The starting design was a 124-residue nanobody (VHH) directed at an ArnR1-like winged helix-turn-helix domain-containing protein from a Candidatus Bathyarchaeota archaeon. All structures and binding effects described here were predicted by computer, not measured in a laboratory.

Target sequence: MKRRRVDLNFAKIVLAELERYGPLGRTQLEKRALIKDGSRATRARFDGILQFLKEHGYVEKASAERRAPYRITGKGRRFLEAL

Starting nanobody: QVQLVESGGGLVQAGGSLKVSCAASGRTFSIMDMAWFRQAPGKEREFVSGIDNDGSTKYADSVKGRFTISRDNTKNTVSLQMDSLKPEDTAVYYCAATNPWFDLSDDPSDFDYWGQGTQVTVSS

Modelled complex:
């Protein structure tokens, strides 16, 4: 199986949408990010990028609710600034 | 766009310790995955240790328990503390950097930026 780089351009789009319009639910975040990317990304790529951002603490659920929207964290803002 | 410069290499007796450091320039250091590779004369370059932008680490089996990788994003440095050194650790040590992979890489072909290397020599 081929190793995969993180798509930093798409990661930047996802974080920027959360910084500007967040908190956002998963469906709204995905829709906004895919439209902004010019529909080059797939749903699977969005899932991968969201997981990367969550695992690294750049994005978090806004509350403990199962369907809570996502928000950018302070760590995420610093990551976004470096991109 | 990162430039990497290693330092801290030298001659040390077996059983001794040495710390090599990598100074990075450029705005993107904090988001990069970093690694140390080494190459002994007549051998291929091999993975030693890596650290992702979040601080998760990976070690080659031959150095586990003896070497410790660390990074300081405020100073833009990566360090490798090498304890219990053996003659087999003698090599040129290279610092390398790449934009992140989903899993931290140990493959030199995955790294885009390289330093010039620093010589570490362990005498018996």
């Amino acid at each position: 199986m081929k190793r995969r780089r993180v798509d930093l351009n798409f990661a930047k789009i996802v974080l920027a949408e959360l910084e500007r319009y967040g908190p956002l639910g998963r469906t709204q975040l995905e829709k906004r990010a895919l439209i902004k990317d010019g529909s080059r990304a797939t749903r699977a790529r969005f899932d991968g990028i969201l997981q990367f951002l969550k695992e690294h603490g750049y994005v978090e659920k806004a509350s403990a609710e199962r369907r809570a929207p996502y928000r950018i964290t302070g760590k995420g803002r610093r990551f976004l600034e470096a991109l | 766009q990162v430039q990497l410069v290693e330092s801290g290499g030298g001659l040390v007796q077996a059983g001794g310790s040495l710390k090599v450091s990598c100074a990075a320039s450029g705005r993107t250091f904090s988001i990069m995955d970093m690694a140390w590779f080494r190459q002994a004369p007549g051998k291929e370059r091999e993975f030693v240790s890596g650290i992702d932008n979040d601080g998760s680490t990976k070690y080659a089996d031959s150095v586990k328990g003896r070497f410790t990788i660390s990074r300081d994003n405020t100073k833009n440095t990566v360090s490798l503390q090498m304890d219990s050194l053996k003659p087999e650790d003698t090599a040129v040590y290279y610092c390398a950097a790449t934009n992140p992979w989903f899993d931290l890489s140990d493959d030199p072909s995955d790294f885009d930026y390289w330093g010039q290397g620093t010589q570490v020599t362990v005498s018996s």

Residues are numbered sequentially along each chain, not by an antibody scheme. The binder's CDR3 loop lay along the target's basic N-terminal stretch, R3 to V6, held by backbone hydrogen bonds, aromatic packing and salt bridges. CDR2 met the target's H56, Y58 and K75, while CDR1 rested against a helix bearing F79, A82 and L83. Every substitution below was made in the binder.

## Trial 1: I31F

The CDR1 substitution I31F left predicted binding about the same, so the starting design remained the current lead. Isoleucine had touched the target's F79, A82 and L83, and the larger phenylalanine kept only the first two. Elsewhere, binder N53 gained a hydrogen bond to target H56, so loss and gain may have balanced.

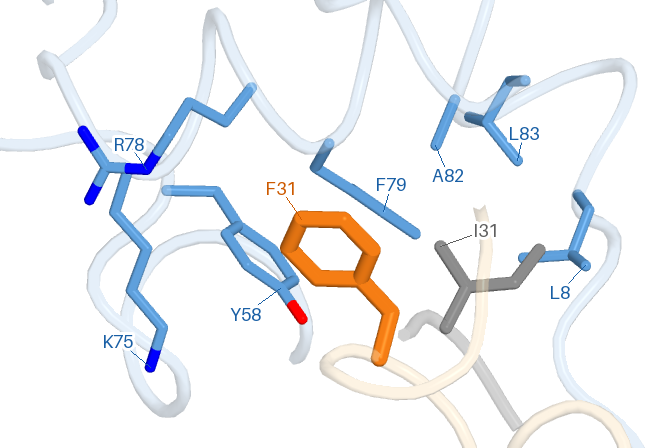
I31F near target F79, A82 and L83, with the old side chain gray, the new one orange and target residues blue. Here and below, any dashes link polar atoms that lie close in one sampled model; the text goes by what most predictions agree on, which may be fewer bonds.

## Trial 2: W101F and D103Q

Together, W101F and D103Q in CDR3 were predicted to boost binding, and this design became the current lead. The smaller ring at 101 still lay against target R3, R4 and R5. Position 103 lost its backbone hydrogen bond to R3, and binder D110 lost its salt bridge to the same arginine, while binder N53 gained a hydrogen bond to target H56. These contacts do not readily explain the gain, and neither substitution was tested alone.

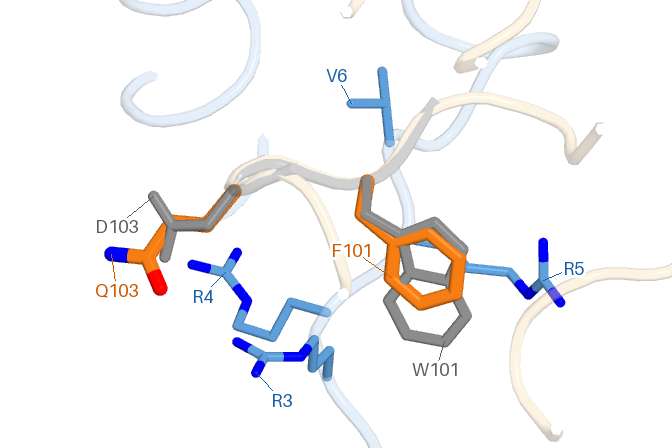
W101F and D103Q beside target R3, R4, R5 and V6.

## Trial 3: P100S and D106I

Combining P100S and D106I in CDR3 gave a far poorer predicted binder, which was dropped. In the current lead, P100 nestled against target V6 and L8 and shared a backbone hydrogen bond with V6, while D106 formed a salt bridge with target R3. The variant could not be placed reliably. Losing proline's rigidity, the charge pair or both may have unsettled the loop.

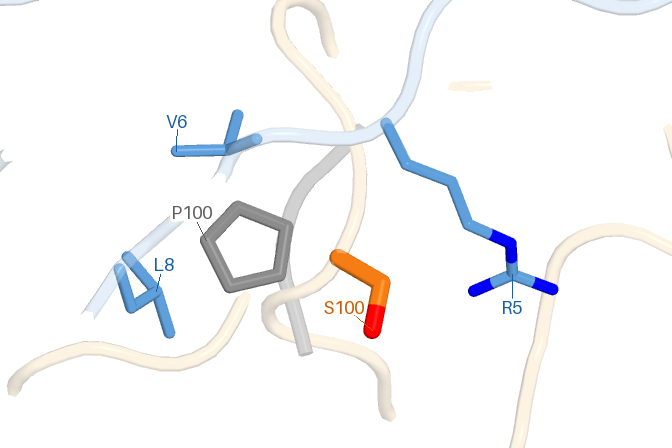
P100S beside target R5, V6 and L8.

## Trial 4: F102L and D112P

The CDR3 pair F102L and D112P was predicted to diminish binding and was not kept. F102 had spanned the target's R4 to V6 and its helical residues G48 and F52, and D112 had paired with target R5. No dependable pose emerged. Leucine offers less packing surface, and proline removes a charge while constraining the backbone, so either could have been responsible.

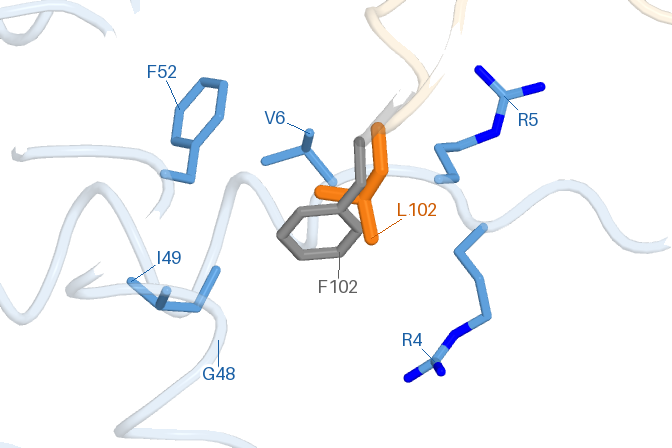
F102L among target R4, V6, G48 and F52.

## Trial 5: I31F and Q103K

With I31F in CDR1 and Q103K in CDR3, predicted binding was essentially unchanged, and the current lead stood. I31 had touched only target F79 in this background, and phenylalanine added A82. Lysine at 103, like glutamine, merely grazed target R3, perhaps too lightly for the like charges to matter.

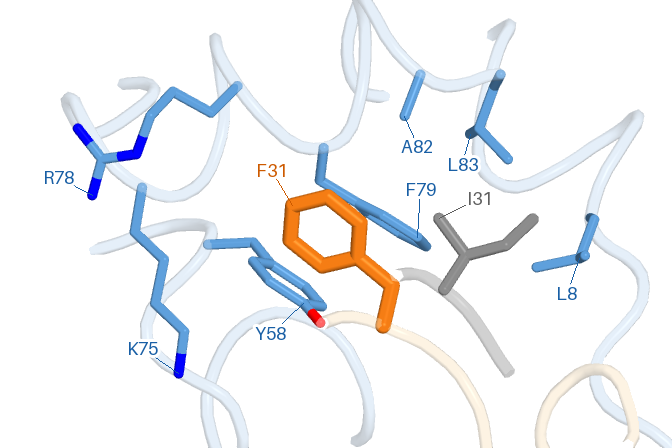
I31F near target R78, F79 and A82.

## Trial 6: I31F and D54K

Pairing I31F with D54K in CDR2 produced a better predicted binder, and both were carried forward. F31 again added target A82 to its contact with F79. Position 54 gave up a salt bridge with target K75, stayed against H56 and now reached the acidic E55, a plausible neighbor for lysine. The earlier neutral results with I31F suggest that D54K contributed, alone or in concert with it.

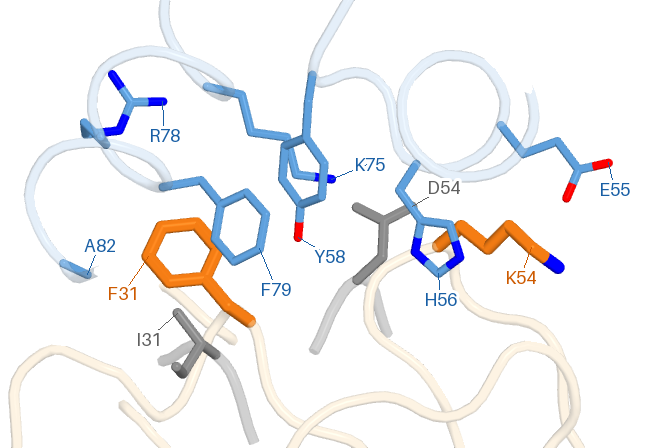
I31F and D54K with target E55, H56, K75, F79 and A82.

## Trial 7: N53D

On its own, N53D in CDR2 was predicted to boost binding, and it joined the current lead. Asparagine had hydrogen-bonded to target Y58 and K75. Aspartate kept the Y58 bond, formed a salt bridge with K75, and added both packing and a hydrogen bond with H56. The two side chains are nearly the same shape, so the benefit probably came from placing a negative charge beside the lysine that had lost D54 as a partner.

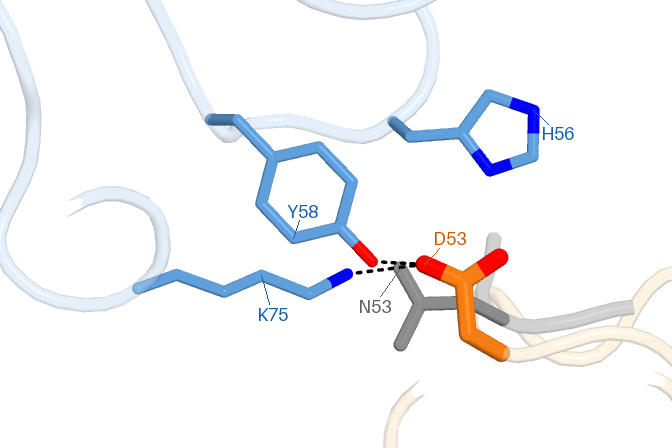
N53D beside target H56, Y58 and K75.

## Trial 8: L104G

L104G in CDR3 was predicted to diminish binding sharply and was discarded. The backbone hydrogen bond from 104 to target R3 gave way to a glancing contact. Binder K58 also no longer sat near R3, but relief of that like-charge pairing evidently did not compensate. Glycine can make the same backbone bonds as leucine, so its flexibility or lack of bulk may have disturbed the loop's shape.

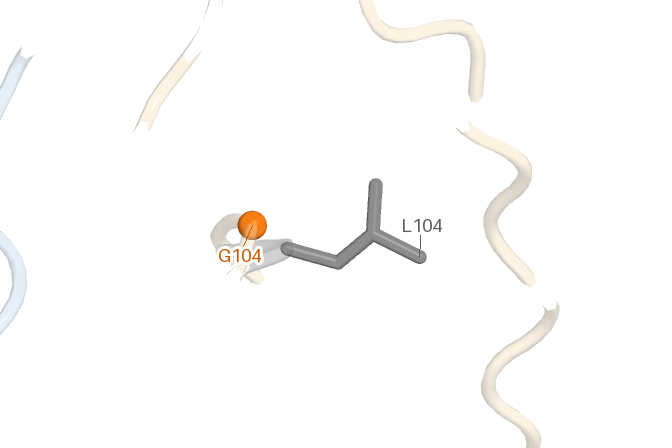
L104G, with no target residue close enough to be drawn.

## Trial 9: F31I and K54D

The reversions F31I and K54D yielded a poorer predicted binder, so F31 and K54 stayed. In the current lead, F31 touched target Y58, R78, F79 and A82, whereas isoleucine reached only F79. D54 regained its salt bridge with target K75, but that may have added little with binder D53 already there. Reduced packing or two adjacent negative charges could explain the decline.

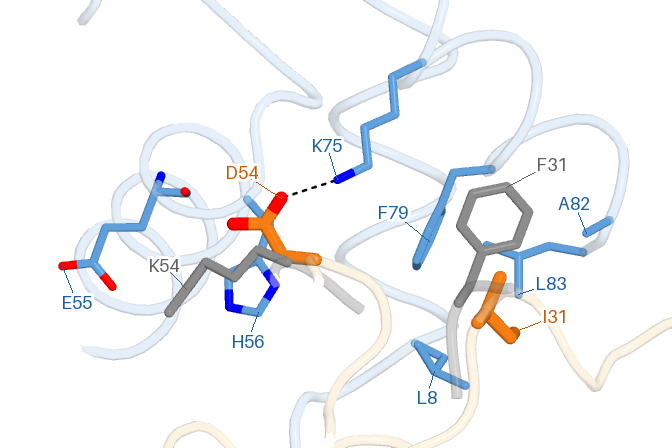
F31I and K54D with target H56, K75, F79 and A82.

## Trial 10: K54I

K54I in CDR2 made little difference to predicted binding and was not adopted. Both side chains leaned on target H56. A positive charge therefore seemed unnecessary here, and any earlier benefit at 54 may have come from removing aspartate.

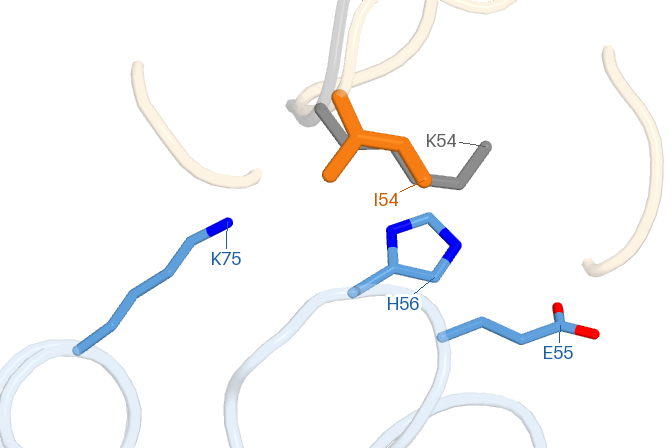
K54I near target E55, H56 and K75.

## Trial 11: F31E and S105Q

A much poorer predicted binder resulted from F31E in CDR1 with S105Q in CDR3, and neither was retained. The variant had no reliable pose. S105 had only brushed target R3, whereas F31 had covered the largely nonpolar patch around target F79. Putting a charge on that patch is the likelier cause, though it was not isolated.

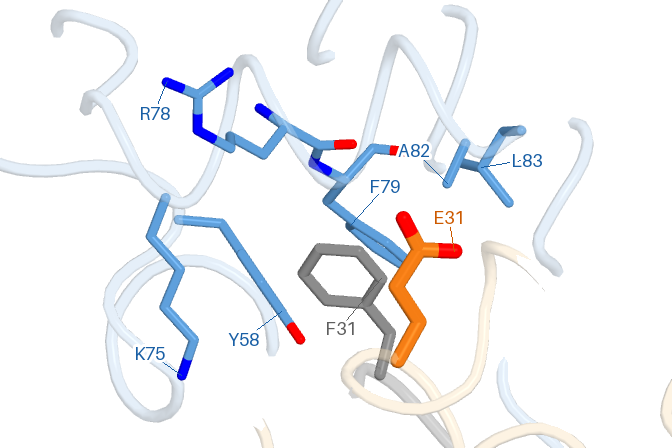
F31E laid onto the earlier design's pose, near target Y58, R78, F79 and A82.

## Trial 12: D53I and P100Y

D53I in CDR2 and P100Y in CDR3 were predicted to diminish binding greatly, leaving the current lead in place. Isoleucine cannot reproduce D53's polar bonds to target H56, Y58 and K75. Tyrosine may also have been too bulky for proline's place against target V6, L8 and F52. Without a trustworthy pose, both explanations remained open.

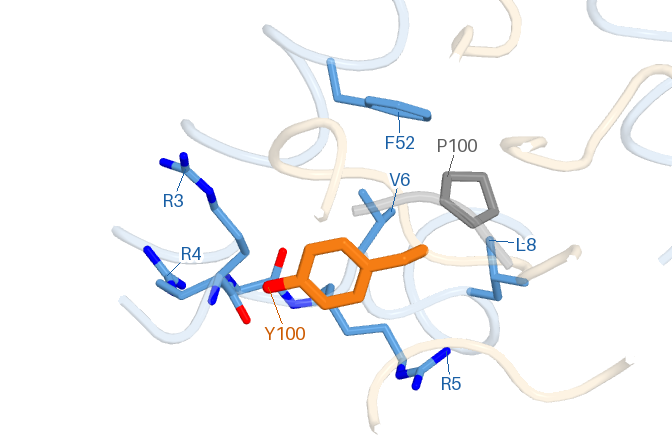
P100Y laid onto the earlier design's pose, near target V6, L8 and F52.

## Trial 13: T98S and P100Q

The variant with T98S and P100Q in CDR3 was a poorer predicted binder and was set aside. Serine lost threonine's hydrogen bond to target R5. Glutamine kept the backbone bond to target V6 and the contact with F52, and even added a hydrogen bond to Y58, but no longer packed against V6 or L8. The new polar bond apparently did not repay the combined losses.

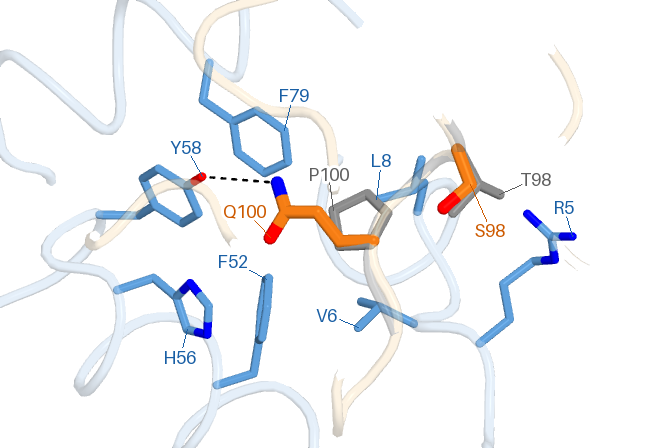
T98S and P100Q with target R5, V6, L8, F52 and Y58.

## Trial 14: F31Y and F102K

Introducing F31Y in CDR1 and F102K in CDR3 was predicted to diminish binding severely, and both were rejected. The complex could not be modelled with confidence. Lysine replaced a ring seated against target V6, G48 and F52 with a positive charge near R4 and R5, probably a poor match on both counts. Tyrosine's added hydroxyl near target F79 may also have mattered.

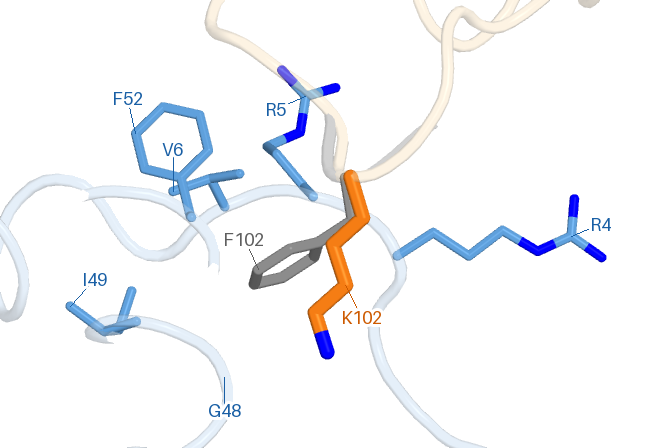
F102K among target R4, R5, V6, G48 and F52.

## Trial 15: D52F and F101Y

D52F in CDR2 with F101Y in CDR3 made a far poorer predicted binder, so the current lead held. Binder position 52 went from skimming target H56 to having no consistent contact. Y101 preserved the packing along target R3 to R5 and added a hydrogen bond to R5, while binder D110 lost its backbone bond to that residue. These modest shifts hardly explain so large a drop, though a bulky ring at 52 might have disturbed the binder's own loops.

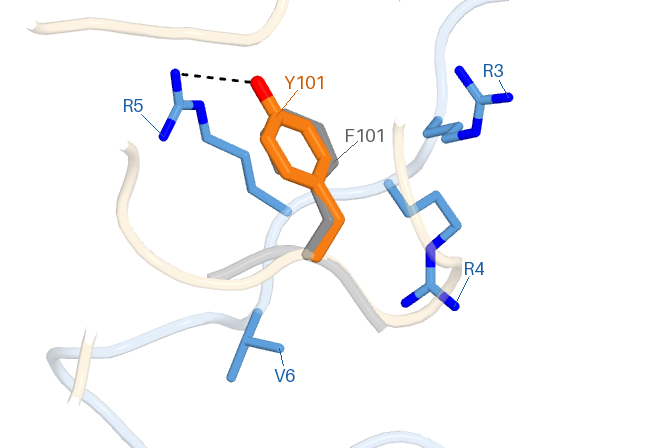
F101Y beside target R3, R4, R5 and V6.

## Trial 16: F31Y and F102V

F31Y combined with F102V was predicted to diminish binding and was not carried forward. Y31 kept target F79 and A82 and gained L83, but lost Y58 and R78. V102 retained its backbone bond and packing with target R4, yet no longer reached R5, V6, G48 or F52. Binder N99 gained a backbone hydrogen bond to target R5, seemingly too little to offset the thinner packing.

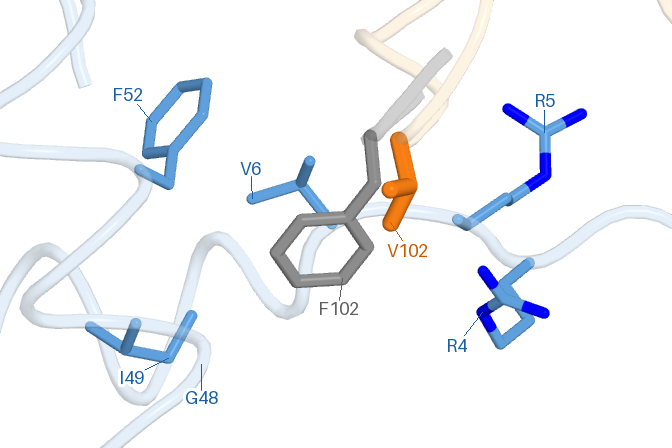
F102V with target R4, R5, V6, G48 and F52.

## Trial 17: F31Q and D112R

With F31Q in CDR1 and D112R in CDR3, the nanobody was a much poorer predicted binder, and the current lead was retained. No convincing pose was found. Glutamine put a polar group where the ring had met target F79 and its neighbors, and arginine replaced the acidic partner of target R5 with a like charge. Either could have been costly.

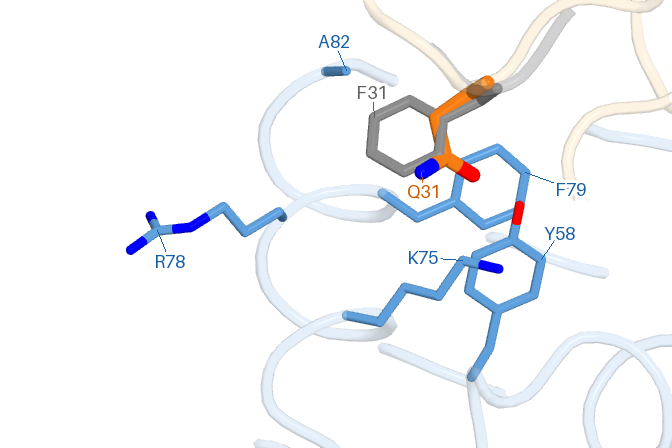
F31Q laid onto the earlier design's pose, near target Y58, R78, F79 and A82.

## The final design and what the target favors

The best design was the one from trial 7, carrying I31F, N53D, D54K, W101F and D103Q. It was a far better predicted binder than the start, with a confidently modelled interface.

Final nanobody: QVQLVESGGGLVQAGGSLKVSCAASGRTFSFMDMAWFRQAPGKEREFVSGIDDKGSTKYADSVKGRFTISRDNTKNTVSLQMDSLKPEDTAVYYCAATNPFFQLSDDPSDFDYWGQGTQVTVSS

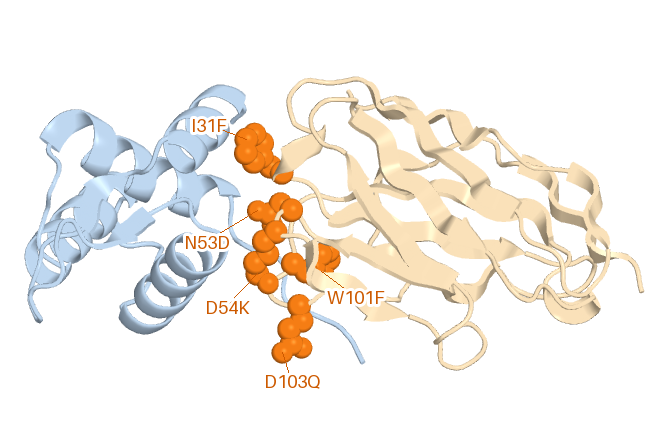
The final complex, with the target pale blue, the binder pale orange and side chains that differ from the start as orange spheres.

The predictions favored a CDR3 that paired its backbone with the target's R3 to V6. That loop did best with proline at 100 against target V6 and L8, phenylalanine at 101 along the arginines, phenylalanine at 102 reaching target F52, and leucine rather than glycine at 104. Binder T98 and D112 supplied polar and acidic partners for target R5.

In CDR2, aspartate at 53, facing target H56, Y58 and K75, was the only gain traced to a single substitution, while 54 accepted lysine or isoleucine. In CDR1, phenylalanine at 31 gave the broadest coverage of the patch around target F79.

The predictions argued against glycine at 104 and, less certainly because the substitutions came in pairs, against polar residues at 31, a bulky ring at binder position 52, replacing P100, smaller or charged residues at 102, and removing the acids at 53 and 112.